Student: The target is a BON domain-containing protein from Hyphomicrobiales: MAWWIPGSRDVINGIAVTPPEQDAPILVEEAVRLALEKDPLVDAAQVRVGVRRRVVRLTGWTKTEAIRAAAEADAWFVFSVDDVINEIEVGS

The starting antibody Fv, each chain numbered sequentially, is: VH: QVQLVESGGGVAQPGRSLRLSCAASGFDLDYFVMHWVRQAPGKGLEWVAGIFSPKDLIYYTDSVKGRFTISRDNSRSTLYLDINSLRAEDTAVYYCARRPAGGRPDRPYLWGLGTLVTVSS VL: DIQVTQSPSSLSAFVGDRVTITCRASQGSAHRLNWYQQKPGRAPKLLISSGYTLQRGVPSRFTASGSGTHFTLTISSLQPEDFATYYCQQRFKFIPLAFGGGTKVDIK

This is the structural model for those sequences.
Amino acid sequence: MAWWIPGSRDVINGIAVTPPEQDAPILVEEAVRLALEKDPLVDAAQVRVGVRRRVVRLTGWTKTEAIRAAAEADAWFVFSVDDVINEIEVGS
Amino acid sequence: QVQLVESGGGVAQPGRSLRLSCAASGFDLDYFVMHWVRQAPGKGLEWVAGIFSPKDLIYYTDSVKGRFTISRDNSRSTLYLDINSLRAEDTAVYYCARRPAGGRPDRPYLWGLGTLVTVSS
Amino acid sequence: DIQVTQSPSSLSAFVGDRVTITCRASQGSAHRLNWYQQKPGRAPKLLISSGYTLQRGVPSRFTASGSGTHFTLTISSLQPEDFATYYCQQRFKFIPLAFGGGTKVDIK
Repeated sequence: MAWWIPGSRDVINGIAVTPPEQDAPILVEEAVRLALEKDPLVDAAQVRVGVRRRVVRLTGWTKTEAIRAAAEADAWFVFSVDDVINEIEVGS
Repeated sequence: QVQLVESGGGVAQPGRSLRLSCAASGFDLDYFVMHWVRQAPGKGLEWVAGIFSPKDLIYYTDSVKGRFTISRDNSRSTLYLDINSLRAEDTAVYYCARRPAGGRPDRPYLWGLGTLVTVSS
Repeated sequence: DIQVTQSPSSLSAFVGDRVTITCRASQGSAHRLNWYQQKPGRAPKLLISSGYTLQRGVPSRFTASGSGTHFTLTISSLQPEDFATYYCQQRFKFIPLAFGGGTKVDIK
């Protein structure tokens, strides 16, 4: 539905529907998990995704800072994500 | 120490160009969202441009599109802002800023001290 | 297009006062709104991100709330170090789209 259109304000012609919080977090979480799974740099099994009110929290572990940054970028690219809190630990 | 240091400001005539530099130390700027934010004398803050390297994302505020170019050189740990076709309304202190990467103590929101650009005849 | 208005533009208060600063932003969730403190001659300091998250080293007397398009920053008991200019800022993802005009808080 139309409020996702690039260049649009948060509310467009009263169509800016706020999804039920319970439904929106599940859909956002699934979209982020898919984005991580499609990224060859990221081992999605080592990254945990939490979502509340369109804010994504990433936890878990990556081998390098580069992989940690790639995981964050994957979350930002999900259209319905408003913020990303990246708490992934970097190991040796 | 983690820090940002801007340079390259100065006095310029309208229609001329300047390159602003932001030297980053203590971190790899490729792993963070980086911004330029400006503040005209006695005025509020205005976001200018941003870059996030993992996806080559580059964004500009409408008033500078086509005139300003944000870029980086990771080998020099430096963020740039090329300001072309300077206008009087571009007069401001220019800050570079690093968006935090989560709640980690070693990665807080970070600002430089700013560099002044004055556009006058 | 995107406009963020902030009120009041200035206020004077005593140490210990409760201070409230108001920001009107586009409709959306409070997690798209940040609050900054700026002292003269210094770069801005992020106080509260994503509408609720108090940044490290920021005292708990700072709180934020929001309803609809109306957002507030509250200082529950003003301290001498809190005299500064405060900005709200609406963003889209990591893009800081618009800052409010600022609220200068002066000692009375």

Tutor: All structures and binding effects here are computed predictions, plausible but unmeasured.

Student: The first mutant changes VH phenylalanine 52 to glutamine and VH arginine 104 to threonine. The phenylalanine rests on target Ala73; the arginine sits near the similarly charged target Arg68. Should binding be worse?

Tutor: Yes, it is predicted to be worse, so the starting design remains the current lead. No reliable pose emerges. Lost aromatic packing may outweigh any relief from repulsion.

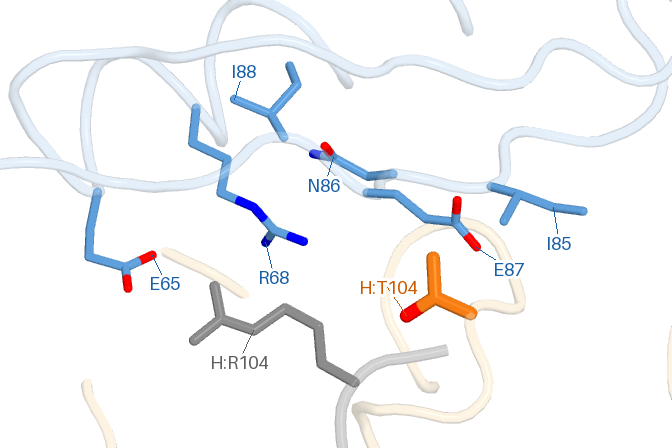
VH arginine 104 to threonine, overlaid on the starting pose, with the old side chain gray, the new orange, and target residues including Arg68 and Glu87 blue. The close-ups each come from a single predicted structure, whose polar contacts are dashed; the text follows the consensus of the predictions, so the two can differ.

Student: Are VH alanine 101 to serine and VH glycine 103 to tyrosine beneficial? The alanine's backbone hydrogen-bonds to target Arg68; the glycine grazes target Ile85 and Glu87.

Tutor: Yes, predicted binding improves, and both carry forward. The serine hydrogen-bonds to target Arg68 and Glu72, while the tyrosine covers target Ile85 and bonds through its backbone to target Glu87. VH Arg104 gains a salt bridge to target Glu89. Both larger side chains plausibly fill unused space.

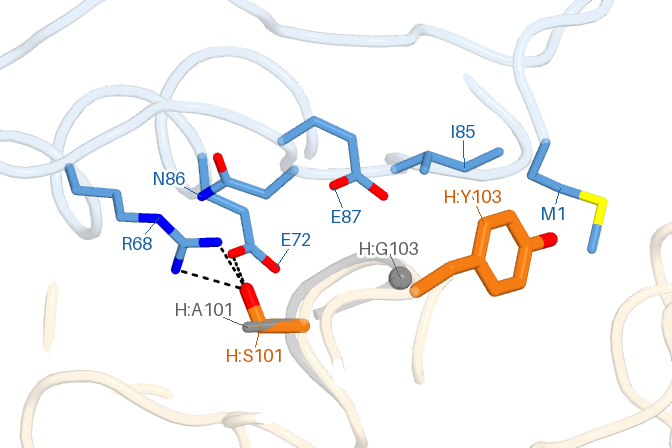
VH alanine 101 to serine and glycine 103 to tyrosine, with target Arg68, Glu72, Ile85 and Glu87.

Student: Do VH tyrosine 103 to isoleucine and VL lysine 93 to glycine improve complementarity? The tyrosine holds those new contacts; the lysine lies against target Trp76 and hydrogen-bonds to the backbone of target Trp76, Val78 and Val81.

Tutor: No, modelled binding is about unchanged, and the current lead stays. The backbone bond to target Glu87 survives. In a shifted pose, the glycine bonds to target Asp82's backbone and VH Arg99 to target Val84's, perhaps offsetting the losses.

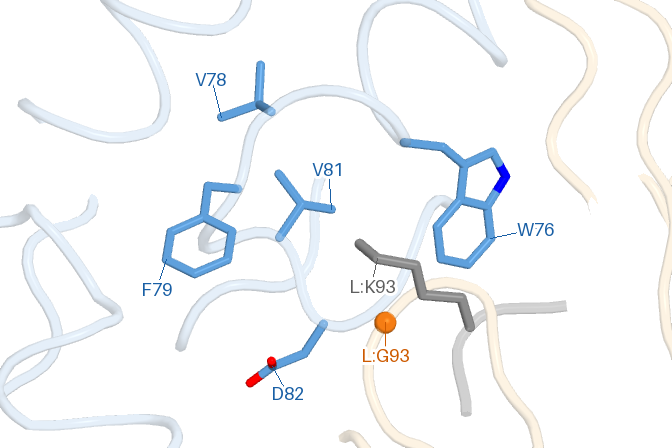
VL lysine 93 to glycine, with target Trp76, Val78, Val81 and Asp82.

Student: Does VH proline 54 to leucine damage binding? The proline contacts target Ala69 and Ala73.

Tutor: It does; predicted binding suffers greatly, so the proline stays. Leucine may be hard to accommodate in this design, but there is no dependable pose to show why.

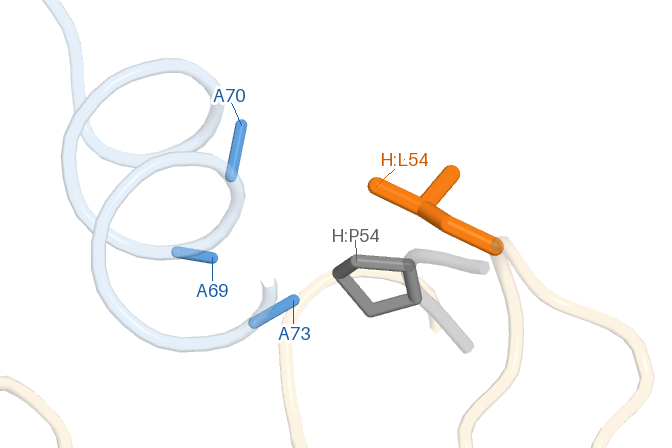
VH proline 54 to leucine, overlaid on the earlier pose beside target Ala69, Ala70 and Ala73.

Student: What do VH valine 33 to isoleucine and VL threonine 53 to isoleucine do? Neither original residue consistently touches the target.

Tutor: They enhance predicted binding, making this the current lead. The pose shifts: VL Ile53 packs against target Val55 and Ile85, while VH Ile33 brushes target Glu72 and Trp76. Covering that hydrophobic patch probably helps, though neither mutation is tested alone.

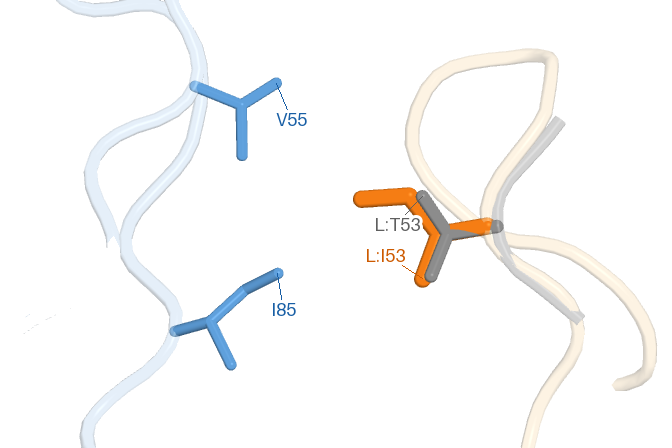
VL threonine 53 to isoleucine, with target Val55 and Ile85.

Student: True or false: VH phenylalanine 52 to isoleucine plus VL phenylalanine 92 to methionine weakens binding. The VH ring contacts target Ala73 and Phe77; the VL ring has no lasting target contact.

Tutor: True, it is predicted to become far weaker, so neither is kept. The isoleucine hardly reaches target Ala73, and the shifted VH CDR3 loses contacts with target Glu87 and Glu89. The VH ring may steady the wider interface.

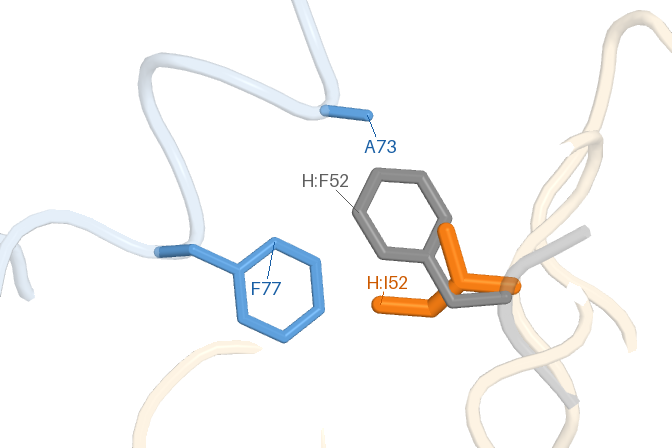
VH phenylalanine 52 to isoleucine, with target Ala73 and Phe77.

Student: Should a mutant with VH isoleucine 33 to leucine and VL tyrosine 52 to glutamine bind worse? The isoleucine skims target Glu72 and Trp76; the tyrosine lies against target Arg53 and hydrogen-bonds to target Arg52's backbone.

Tutor: Yes, far worse in the prediction, so the current lead stands. The glutamine hydrogen-bonds to target Arg53, but the ring's packing disappears, and the leucine makes no steady contact. Either loss could matter.

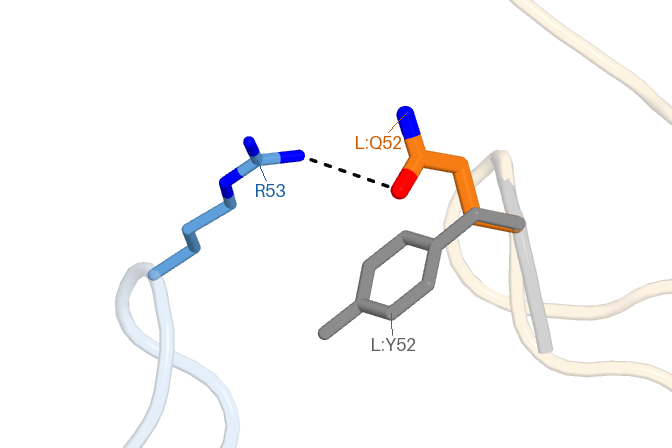
VL tyrosine 52 to glutamine, with target Arg53.

Student: Can VL serine 49 to asparagine with VL phenylalanine 94 to threonine be considered beneficial? The framework serine grazes target Asp83; the phenylalanine meets target Trp76 and Phe77.

Tutor: No, the pair is predicted to be highly detrimental and is dropped. The pose is uncertain, but threonine probably cannot replace the aromatic packing, and asparagine might crowd its surroundings.

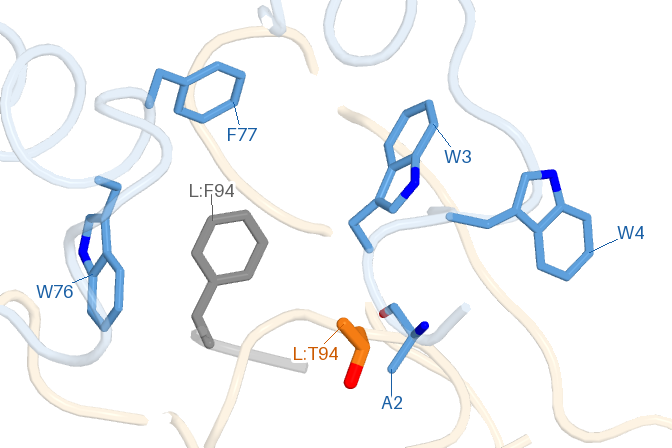
VL phenylalanine 94 to threonine, overlaid on the earlier pose beside target Trp76 and Phe77.

Student: Do VH phenylalanine 52 to serine and VL phenylalanine 92 to leucine improve the fit? Again, only the VH ring has steady partners, target Ala73 and Phe77.

Tutor: No, computed binding worsens sharply, with no trustworthy pose, and both rings stay. Every mutant replacing VH Phe52 fares worse, suggesting its broad nonpolar face matters, although each carries a second mutation.

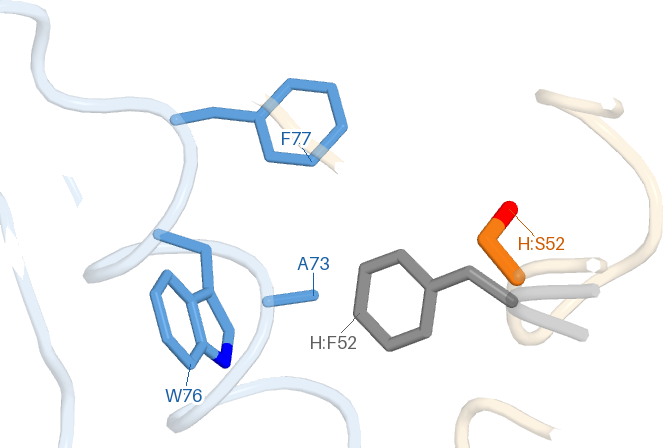
VH phenylalanine 52 to serine, overlaid on the earlier pose beside target Ala73, Trp76 and Phe77.

Student: Assess whether VL histidine 31 to asparagine and VL lysine 93 to isoleucine damage binding. The histidine touches target Asp82; the lysine bonds to the backbone of target Trp76, Val78 and Val81.

Tutor: They do; expected binding suffers badly, and both are discarded. No clear pose forms. Isoleucine's side chain cannot donate hydrogen bonds, but glycine was tolerated there, so branched bulk or the histidine's loss may be responsible.

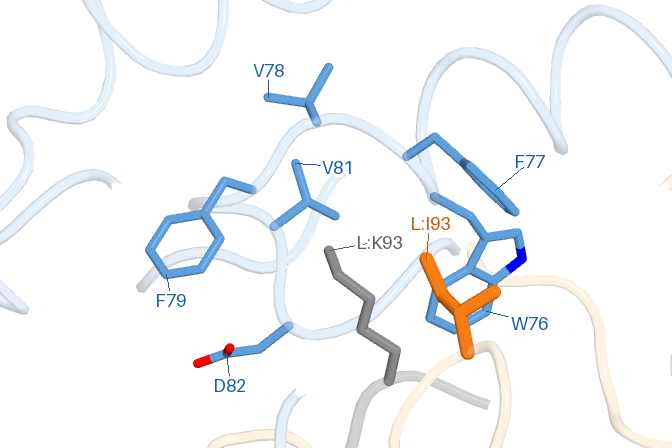
VL lysine 93 to isoleucine, overlaid on the earlier pose beside target Trp76, Val78 and Val81.

Student: Explain what VH lysine 55 to isoleucine and VL lysine 93 to arginine do. The former lysine leans on target Phe77; the latter holds that same backbone stretch.

Tutor: They severely impair modelled binding, so the current lead remains. The isoleucine still meets target Phe77, and the arginine adds contacts with target Phe79. However, the pose moves and VH Phe52 loses target Phe77, which may contribute.

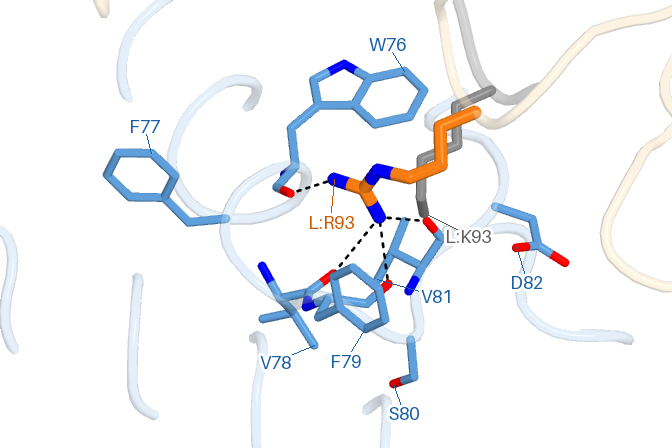
VL lysine 93 to arginine, with target Trp76, Val78, Phe79 and Val81.

Student: True or false: VH proline 54 to leucine with VH leucine 57 to isoleucine weakens binding. The proline now only brushes target Ala69, and VH Leu57 contacts target Phe77.

Tutor: False, predicted binding strengthens, and both join the current lead. VH Leu54 settles against target Ala69, while VH Ile57 keeps target Phe77. The same leucine fared poorly alone, so the neighbouring mutation or the intervening pose change may make room for it.

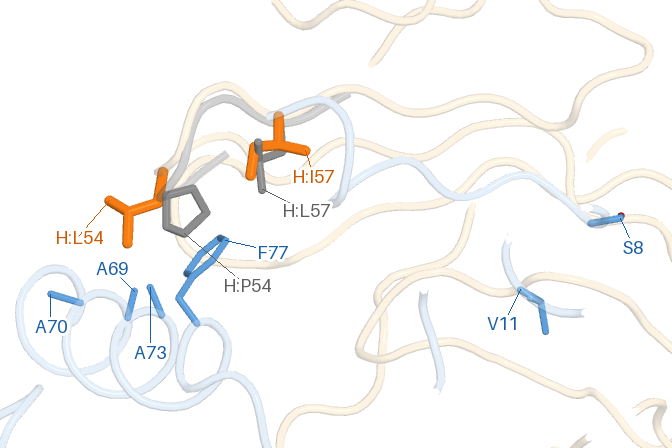
VH proline 54 to leucine and leucine 57 to isoleucine, with target Ala69, Ala73 and Phe77.

Student: Should changing VH leucine 54 to glutamine, at that contact with target Ala69, make binding worse?

Tutor: Yes, much worse by prediction, so leucine stays. Glutamine only skims target Ala66, Ala69 and Ala70, and the shifted VL loses contacts with target Arg52 and Ile85. A polar amide probably suits this alanine-rich helix face poorly.

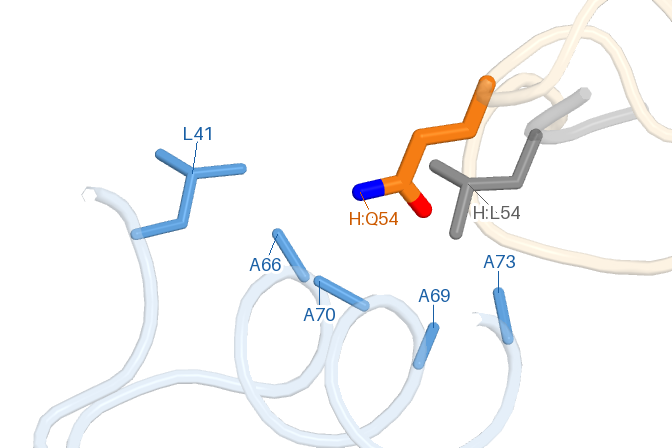
VH leucine 54 to glutamine, with target Ala66, Ala69 and Ala70.

Student: Is VH proline 108 to serine beneficial? The proline has no consistent target contact.

Tutor: Yes, it is predicted to help and is carried forward. The pose shifts, but serine makes no steady contact either, so contacts don't explain the gain. Perhaps VH CDR3 settles more freely.

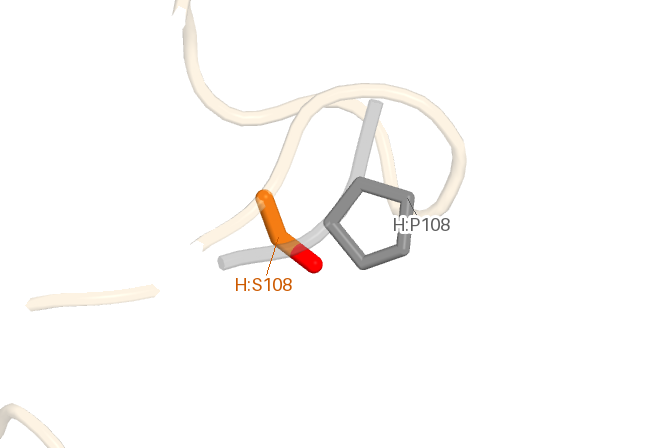
VH proline 108 to serine, with no target residue close enough to draw.

Student: Do VL arginine 32 to glutamine and VL phenylalanine 94 to glutamate improve complementarity? The arginine salt-bridges target Asp82 and bonds to target Arg53's backbone; the phenylalanine meets target Trp76 and Phe77.

Tutor: No, computed binding worsens greatly, and neither is adopted. No pose is reliable. Removing a salt bridge and placing a charge against aromatic rings could both be costly.

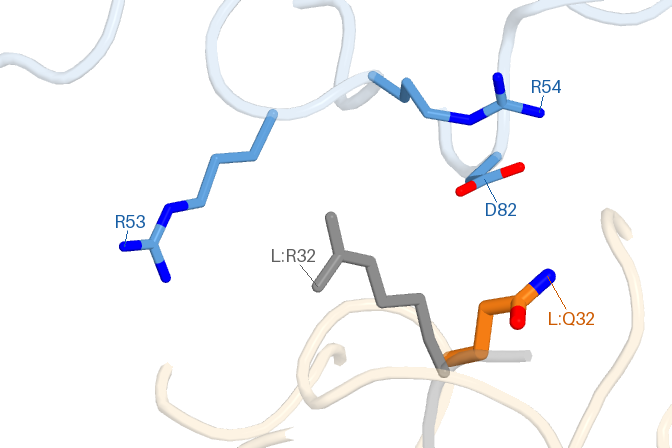
VL arginine 32 to glutamine, with target Arg53, Arg54 and Asp82.

Student: Do VL alanine 30 to aspartate and VL lysine 93 to arginine damage binding? The alanine grazes target Asp82; the lysine still bonds to target Trp76, Val78 and Val81.

Tutor: They don't; predicted binding is about the same, and the current lead stays. The aspartate makes no steady contact. The arginine adds a bond to target Phe79's backbone, while VL Arg32 and VL Phe94 lose some packing, so the effects may cancel.

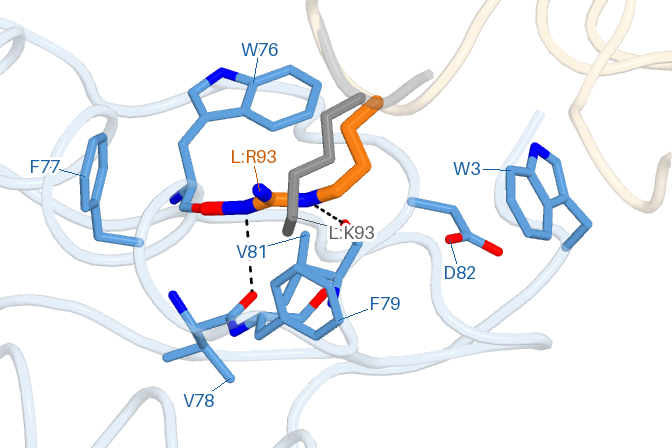
VL lysine 93 to arginine, with target Trp76, Val78, Phe79 and Val81.

Student: Which design is best overall?

Tutor: The current lead, predicted to bind far better than the start. It carries VH Ile33, Leu54, Ile57, Ser101, Tyr103 and Ser108, plus VL Ile53: VH: QVQLVESGGGVAQPGRSLRLSCAASGFDLDYFIMHWVRQAPGKGLEWVAGIFSLKDIIYYTDSVKGRFTISRDNSRSTLYLDINSLRAEDTAVYYCARRPSGYRPDRSYLWGLGTLVTVSS VL: DIQVTQSPSSLSAFVGDRVTITCRASQGSAHRLNWYQQKPGRAPKLLISSGYILQRGVPSRFTASGSGTHFTLTISSLQPEDFATYYCQQRFKFIPLAFGGGTKVDIK

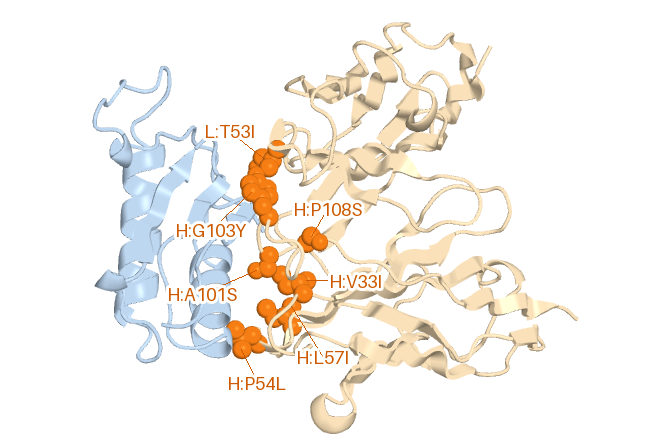
The final complex, with the target pale blue, the binder pale orange and mutated side chains as orange spheres.

Student: What does this target want from a binder?

Tutor: The predictions favor nonpolar cover for the target helix bearing Ala69, Ala73, Trp76 and Phe77: aromatic rings at VH Tyr31, VH Phe52 and VL Phe94, with aliphatic chains at VH Leu54 and VH Ile57. They also favor hydrophobic packing around target Ile85, from VL Ile53 and VH Tyr103.

Target Asp82 and Asp83 are matched by positive charges at VL Arg32, VL Arg91 and VH Arg99. Small, polar VH Ser101 suits target Arg68 and Glu72, while VL Lys93 donates hydrogen bonds to the target backbone, though some replacements appear tolerable.

The predictions argue against removing the rings of VH Phe52, VL Tyr52 or VL Phe94, or putting glutamine against the target's alanines. Most of this evidence comes from paired mutations, and VH Leu54 shows how much an outcome can depend on the surrounding design.